Mutating a nanobody against a PqqD family protein

The target was a PqqD family protein from Sphingomonadales, possibly a single domain of it.

Target sequence: MKQIANDRKITKSGNHVETLVDDEIVLMHIDSGKFFSLSETSRRMWELLGEHDTLPSLVDAMAAEYEVKRGQCEAELTSVLLDLQERTLVTVS

Starting nanobody, numbered sequentially along the chain: QVQLVESGGGLVQPGRSLRLSCAASGYILIFNSKAWYRQAPGKQRELVASIAAFGDPKYADSVKGRFTISRDNGKNTVYLQMNSLKPEDTAVYYCNVDRGRYWGQGTQVTVSS

Co-folded model of the target and the binder:
């Protein structure tokens, strides 16, 4: 199982443009032209990435807003962040 | 822009299994809740199985132990494994993402001898 070390920085890649439509964020990945719709939990996670750049900090912020045990929150966020990294929407450094 | 397309439905005998798949096209959806609903003729659409962005899957009592919802985050796909099918499972099955925001067109499941 892939992991993200606690001291690695997770930042939005800048390889996208985004806009808010009603209650969702629509991202366009510049290099591929693919569109993403972020709503509910995914929108909130994306917003919090602007304020939190490590896995522990993001987990703390998400677990404060959602009814979820910290361990589960960390597991789910790790999976999502690795997916976003593969899609070049975030960088892990 | 998001289109959800269900597949895997069909006519099967009682006791058999089917696996439904839901593929998204257009906008890519990530880290969203996913669900399967069904609607039999003359009845209201009912929740069958759901999996929130966080948390374990949840099931309607009528399918618990027989159906399994799963997801592939990398492929943005959701599945419904339906085992031990019964005639009362006959319905159109709909994929739902984001708590009702996006719906598929439905796939017919018919369980009949």

All structures and effects on binding came from a structure prediction model's assessment of the interface, and none was measured.

In round 1, Ile28Leu made the modelled interface deteriorate sharply, leaving no reliable pose. Ile28, in the binder's CDR1, had rested against target Lys34, Phe36 and Arg87 while its backbone hydrogen-bonded to that of target Phe35 and Ser37. Isoleucine branches at the beta carbon and favors an extended backbone, so it may have supported this strand-like pairing better than leucine.

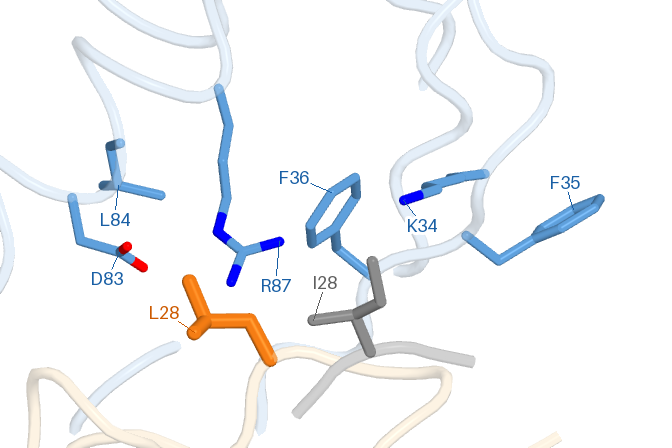
Ile28Leu near target Phe35, Phe36 and Arg87, with the old side chain gray, the new one orange and target residues blue. Each close-up shows one of several predicted models, with close polar atoms joined by dashes; the description keeps to bonds found in a majority of the models.

Round 2 tried Ser33Val, and predicted affinity decreased greatly. The CDR1 serine had hydrogen-bonded to Glu40 in a target loop, and the variant could not be placed with confidence. Valine has no hydroxyl, so it probably put a bulkier, nonpolar group beside a carboxylate that needed a partner.

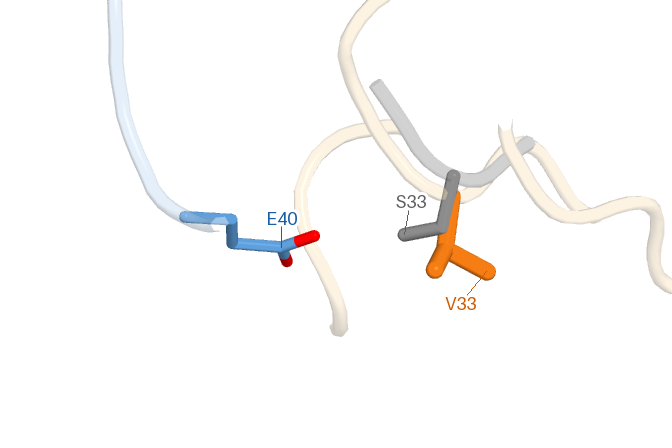
Ser33Val overlaid on the earlier pose, with target Glu40.

Ala53Met+Phe54Leu, in round 3, was predicted to strengthen binding, and the pair entered the running best. In CDR2, Ala53 had touched only target Thr41, whereas Met53 also reached Ser42, Met45 and Val80 on the target's helices. Leu54 kept the phenylalanine's contacts with target Thr41, Met62, Cys73 and Leu77 but gave up Tyr66, Val68 and Glu76. Nearby, binder Phe31 took over contacts with target Ser42 and Leu84 from binder Ile30. The pair may have filled this largely nonpolar surface better, though neither mutation could be credited alone.

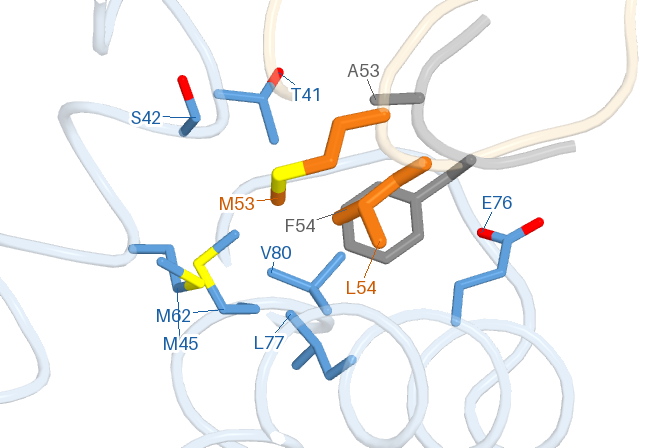
Ala53Met+Phe54Leu among target Thr41, Met45, Met62, Leu77 and Val80.

With Leu29Phe in round 4, the modelled interface improved, and the mutation was carried forward. The CDR1 leucine had only grazed target Ser37, while the larger ring lay against it. Binder Ile30 regained contact with target Phe36 and Leu84, binder Phe31 let go of target Leu38, Ser42 and Leu84, and binder Tyr102 settled against target Glu24. The ring may have helped seat the whole loop along the target's strand.

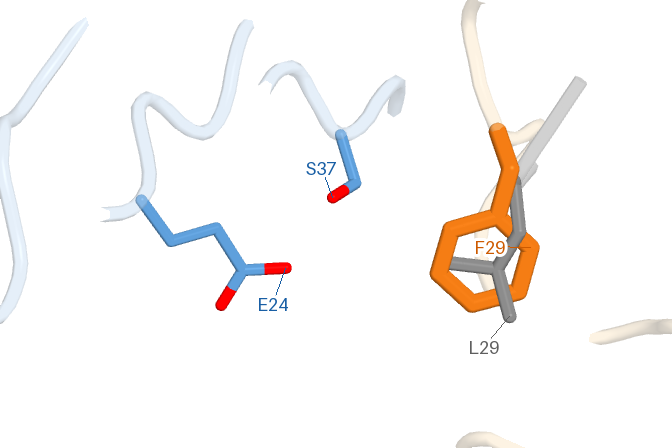
Leu29Phe beside target Glu24 and Ser37.

Round 5 introduced Arg99Ser, which left predicted affinity about the same and was not kept. The CDR3 arginine had lain against target Glu40 and formed a salt bridge with it, and serine offered a hydrogen bond instead. A neutral donor appeared to be enough here, even though binder Asp98 now sat near the like charge of that glutamate.

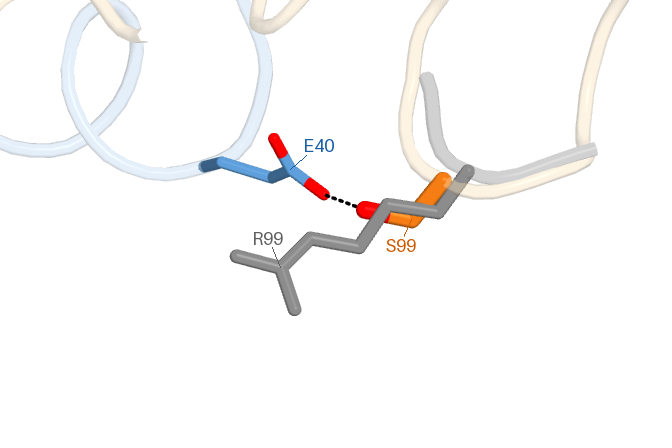
Arg99Ser with target Glu40.

Tyr27Met was computed to be unfavorable in round 6. The CDR1 tyrosine had covered target Val26, Phe35 and Ser37, and methionine touched all of these as well as Phe36. Elsewhere some contacts appeared, but binder Ile28, Asp56 and Tyr102 lost contacts with target Lys34, Gln72 and Glu24, respectively. A flat, rigid ring may have suited this strand surface better than a flexible chain.

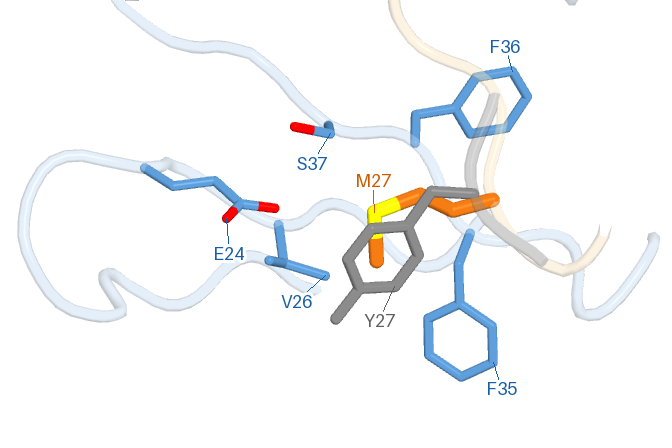
Tyr27Met against target Val26, Phe35, Phe36 and Ser37.

Predicted affinity was far lower with Phe31Ile in round 7, and no dependable pose emerged. In the running best, this CDR1 ring lay against Val80 on a target helix. Isoleucine is also hydrophobic, so the loss probably reflected its shorter reach or a change in the loop's shape.

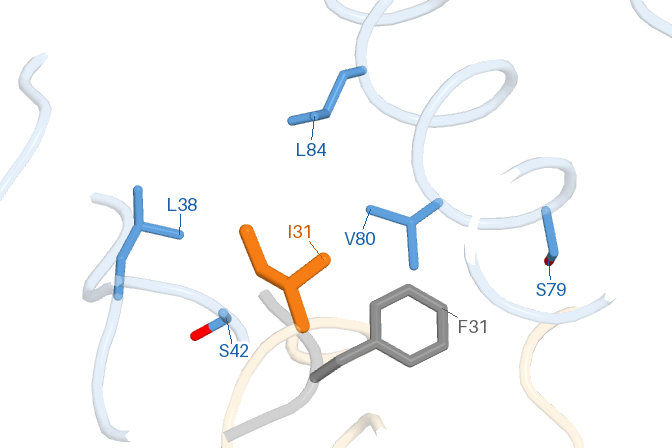
Phe31Ile near target Leu38, Ser79, Val80 and Leu84.

Round 8 combined Met53His+Asp56Ser in CDR2, and the modelled interface deteriorated severely, with no convincing placement. Met53 had nestled among target Thr41, Ser42, Met45 and Val80, and Asp56 had hydrogen-bonded to target Gln72. A rigid, polar histidine may have fitted the methionine's niche poorly, but its effect could not be separated from that of the serine.

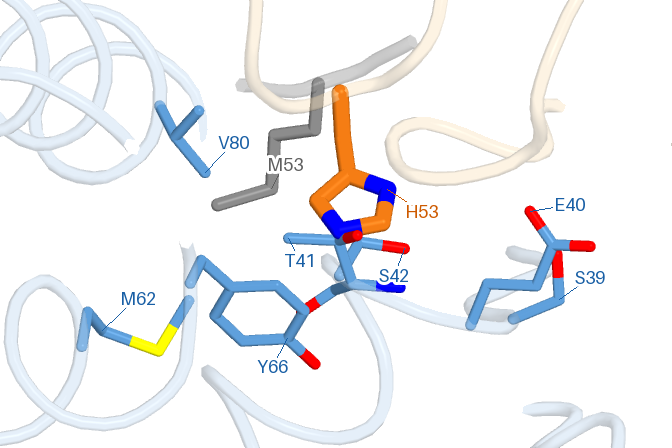
Met53His overlaid on the earlier pose, near target Thr41, Ser42 and Val80.

Ile30Gln+Tyr102Arg, in round 9, was predicted to weaken binding greatly and gave no trustworthy pose. Ile30 in CDR1 had sat against target Phe36, Leu38 and Leu84, with backbone hydrogen bonds to Ser37 and Ser42. Tyr102 in CDR3 had both rested on and hydrogen-bonded to target Glu24. A polar amide in a hydrophobic patch was a plausible cause, although the missing tyrosine could also have mattered.

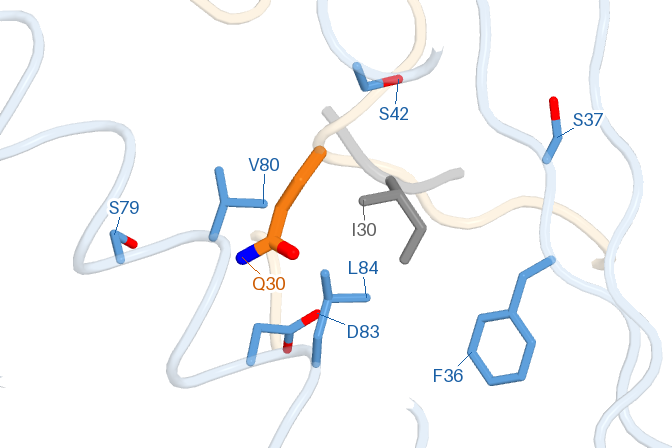
Ile30Gln overlaid on the earlier pose, among target Phe36, Ser37 and Leu84.

In round 10, Leu54Ile lowered predicted affinity. Leu54 in CDR2 had by then been touching target Thr41, Tyr66, Cys73 and Glu76. Isoleucine kept Thr41 and Glu76 and picked up Val68, but lost Tyr66 and Cys73. The two side chains are the same size, which suggested that branching close to the backbone fitted less well between the target's helices.

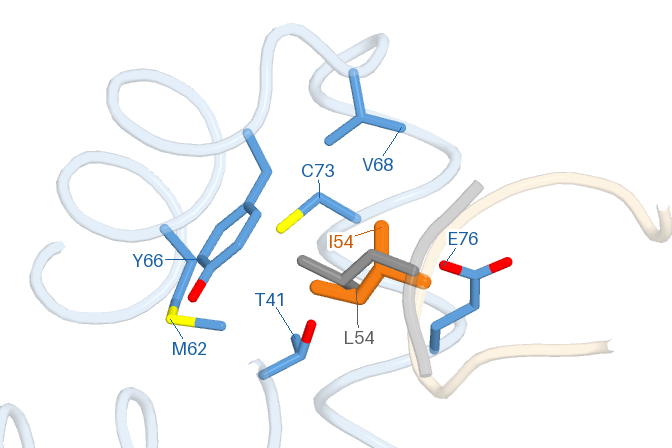
Leu54Ile among target Thr41, Tyr66, Val68, Cys73 and Glu76.

The modelled interface deteriorated with Tyr102His in round 11. Where the CDR3 tyrosine had lain against target Glu24 and hydrogen-bonded to it, the shorter histidine scarcely reached it. Binder Arg101 gained a salt bridge with target Asp22, which apparently did not make up for the lost ring contact and hydroxyl.

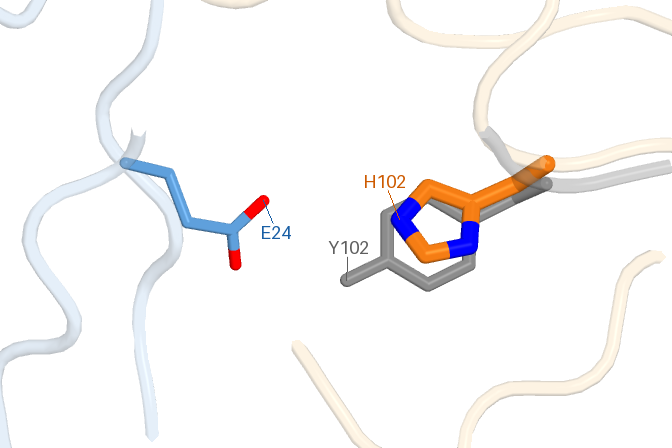
Tyr102His with target Glu24.

Round 12 tested Leu54Thr, which was computed to be highly unfavorable, with the binder's position left uncertain. Leucine's contacts with target Thr41, Tyr66, Cys73 and Glu76 were again at stake. Threonine branches at the beta carbon like isoleucine but is also smaller and polar, which may explain why it fared even worse.

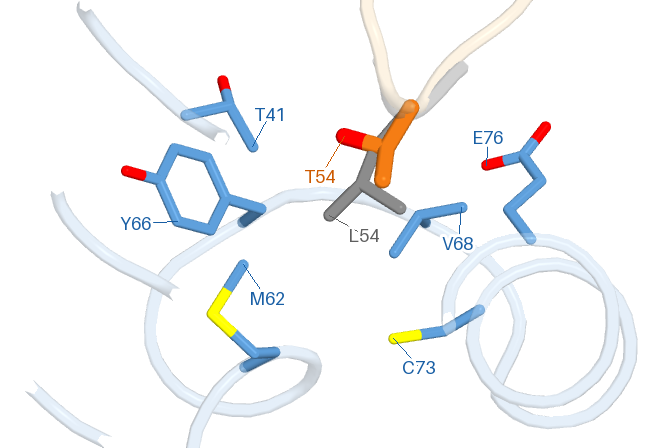
Leu54Thr overlaid on the earlier pose, near target Thr41, Tyr66, Cys73 and Glu76.

Arg101Ala caused a large decrease in predicted affinity in round 13. The CDR3 arginine had formed a salt bridge with target Asp23 and rested against Glu24, while alanine made no lasting contact with the target. This acidic stretch seemed to need a long, positively charged partner.

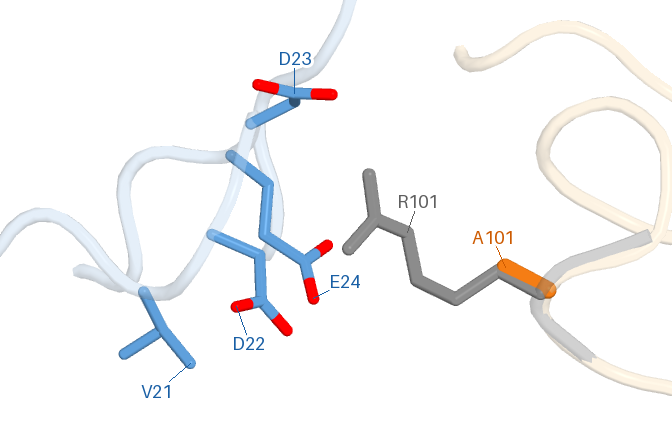
Arg101Ala near target Asp22, Asp23 and Glu24.

In round 14, Asn32Tyr was predicted to weaken binding drastically, and the complex had no reliable arrangement. The small CDR1 amide had hydrogen-bonded to target Ser37 and Ser39. A tyrosine ring was probably too large for that space and would have held its hydroxyl too far out to replace those bonds.

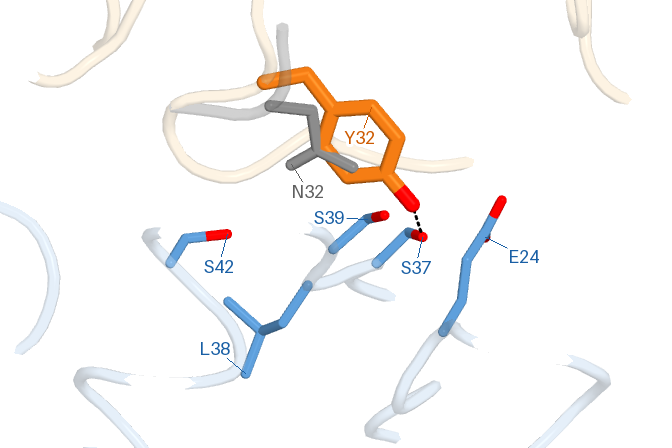
Asn32Tyr near target Ser37, Leu38 and Ser39.

Round 15 paired Arg99Ile+Tyr102Asp in CDR3, and predicted affinity was much lower, again without a credible pose. Isoleucine could not replace the arginine's salt bridge to target Glu40, or even offer a hydrogen bond. Aspartate brought a negative charge to where the tyrosine had met target Glu24. Either mismatch, or both, could have been responsible.

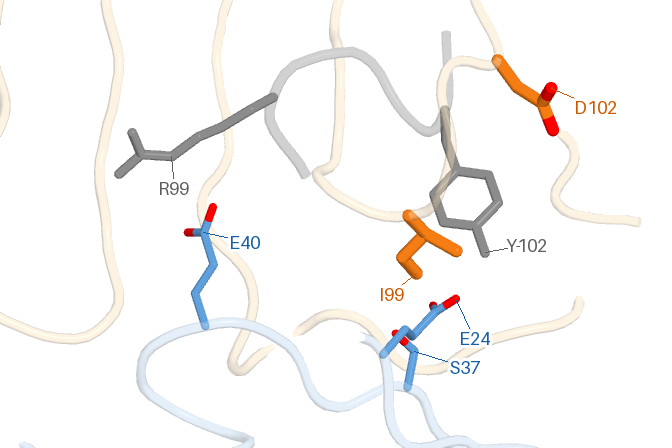
Arg99Ile+Tyr102Asp overlaid on the earlier pose, with target Glu24, Ser37 and Glu40.

Predicted affinity was essentially unchanged by Arg99Thr in round 16, and the running best kept its arginine. Like serine, threonine exchanged the salt bridge with target Glu40 for a hydrogen bond, again suggesting that a polar donor sufficed. Binder Leu54 gained contact with target Met62 and Leu77, while binder Arg101 lost its salt bridge with target Asp23, so that particular pairing may not have been the whole value of Arg101.

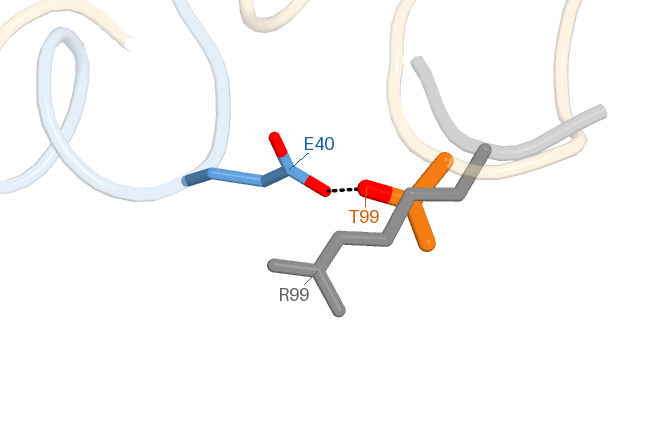
Arg99Thr with target Glu40.

Gly26Asn, in round 17, made the modelled interface deteriorate greatly. Both residues at this CDR1 position only brushed target Phe35, so the contacts did not explain the result. Glycine may have allowed a backbone shape that the loop needed.

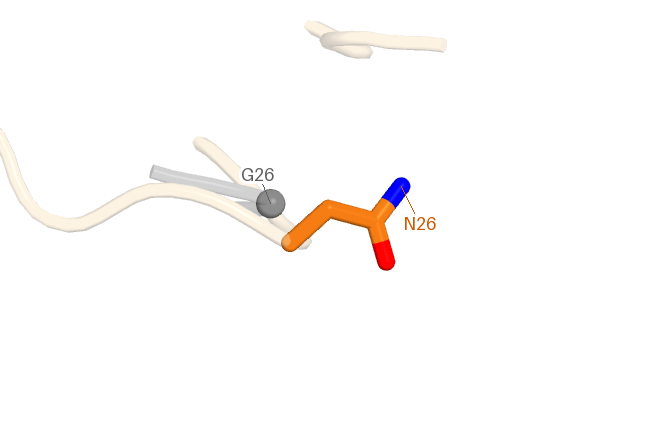
Gly26Asn, with no target residue close enough to be drawn.

In round 18, Gly55Arg increased predicted affinity and joined the running best. The CDR2 glycine had made a backbone hydrogen bond to target Glu76, whereas arginine hydrogen-bonded to the backbone of target Tyr66. Binder Leu54 now supplied a backbone bond to Glu76, and the binder's framework Arg71 formed a salt bridge with that same residue. Binder Phe31 gained contact with target Ser79, and binder Asp56 lost its bond to target Gln72. The long donor side chain probably gave CDR2 an extra anchor.

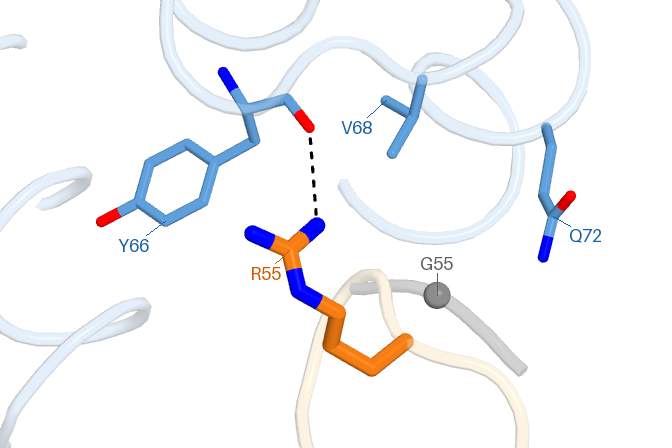
Gly55Arg near target Tyr66, Val68 and Gln72.

Arg55Leu was computed to be strongly unfavorable in round 19. Leucine could not make the arginine's hydrogen bond to the backbone of target Tyr66 and lay against target Thr41 instead. The pose shifted, and although binder Ile30 and Phe31 found new contacts, binder Tyr27 came away from target Val26, Phe35 and Ser37. A hydrophobic group here may have drawn the binder out of its earlier alignment.

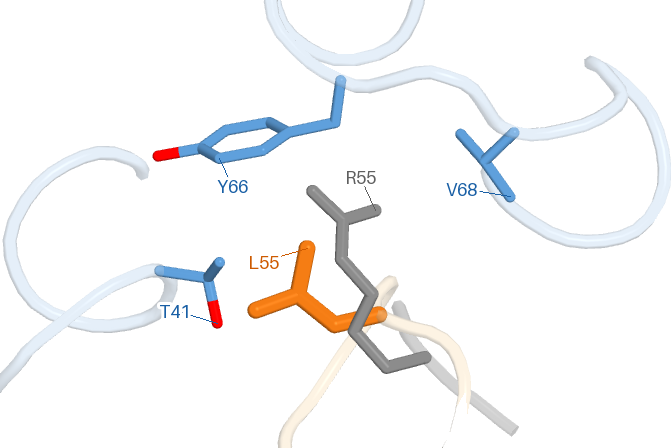
Arg55Leu near target Thr41, Tyr66 and Val68.

The best design overall was that of round 18, carrying Leu29Phe+Ala53Met+Phe54Leu+Gly55Arg. Its modelled interface was confident, and its predicted affinity was far higher than that of the starting nanobody.

Final sequence: QVQLVESGGGLVQPGRSLRLSCAASGYIFIFNSKAWYRQAPGKQRELVASIAMLRDPKYADSVKGRFTISRDNGKNTVYLQMNSLKPEDTAVYYCNVDRGRYWGQGTQVTVSS

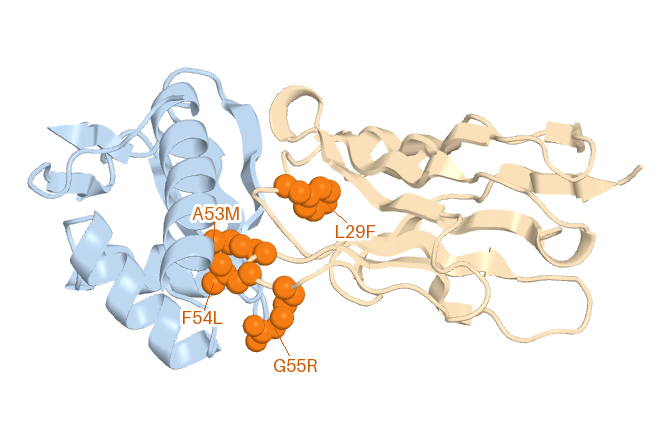
The final complex, with the target pale blue, the binder pale orange and side chains that differ from the start as orange spheres.

Against this target, the predictions favored a CDR1 paired backbone to backbone with the target's strand from Phe35 to Ser37. On the binder, that went with glycine at 26, aromatic rings at 27, 29 and 31, beta-branched isoleucine at 28, and hydrophobic Ile30 against target Phe36, Leu38 and Leu84. Small polar side chains at 32 and 33 served target Ser37, Ser39 and Glu40. The target's helices were best matched by binder Met53 and Leu54, which were gained together, and by a long hydrogen-bond donor, Arg55, reaching the backbone of target Tyr66. In CDR3, the predictions favored Arg101 and Tyr102 against target Asp23 and Glu24, while binder position 99 accepted arginine, serine or threonine opposite target Glu40.

The predictions argued against bulky or nonpolar replacements at binder positions 32 and 33, beta-branching at 54, leucine at 55, and shorter side chains at 101 and 102. Polar residues at 30 or 53, isoleucine at 99 and an acid at 102 also looked risky, but were seen only in double mutants. Even swaps that preserved hydrophobicity at 27, 28 and 31 were predicted to weaken binding, so shape appeared to matter as much as chemical class.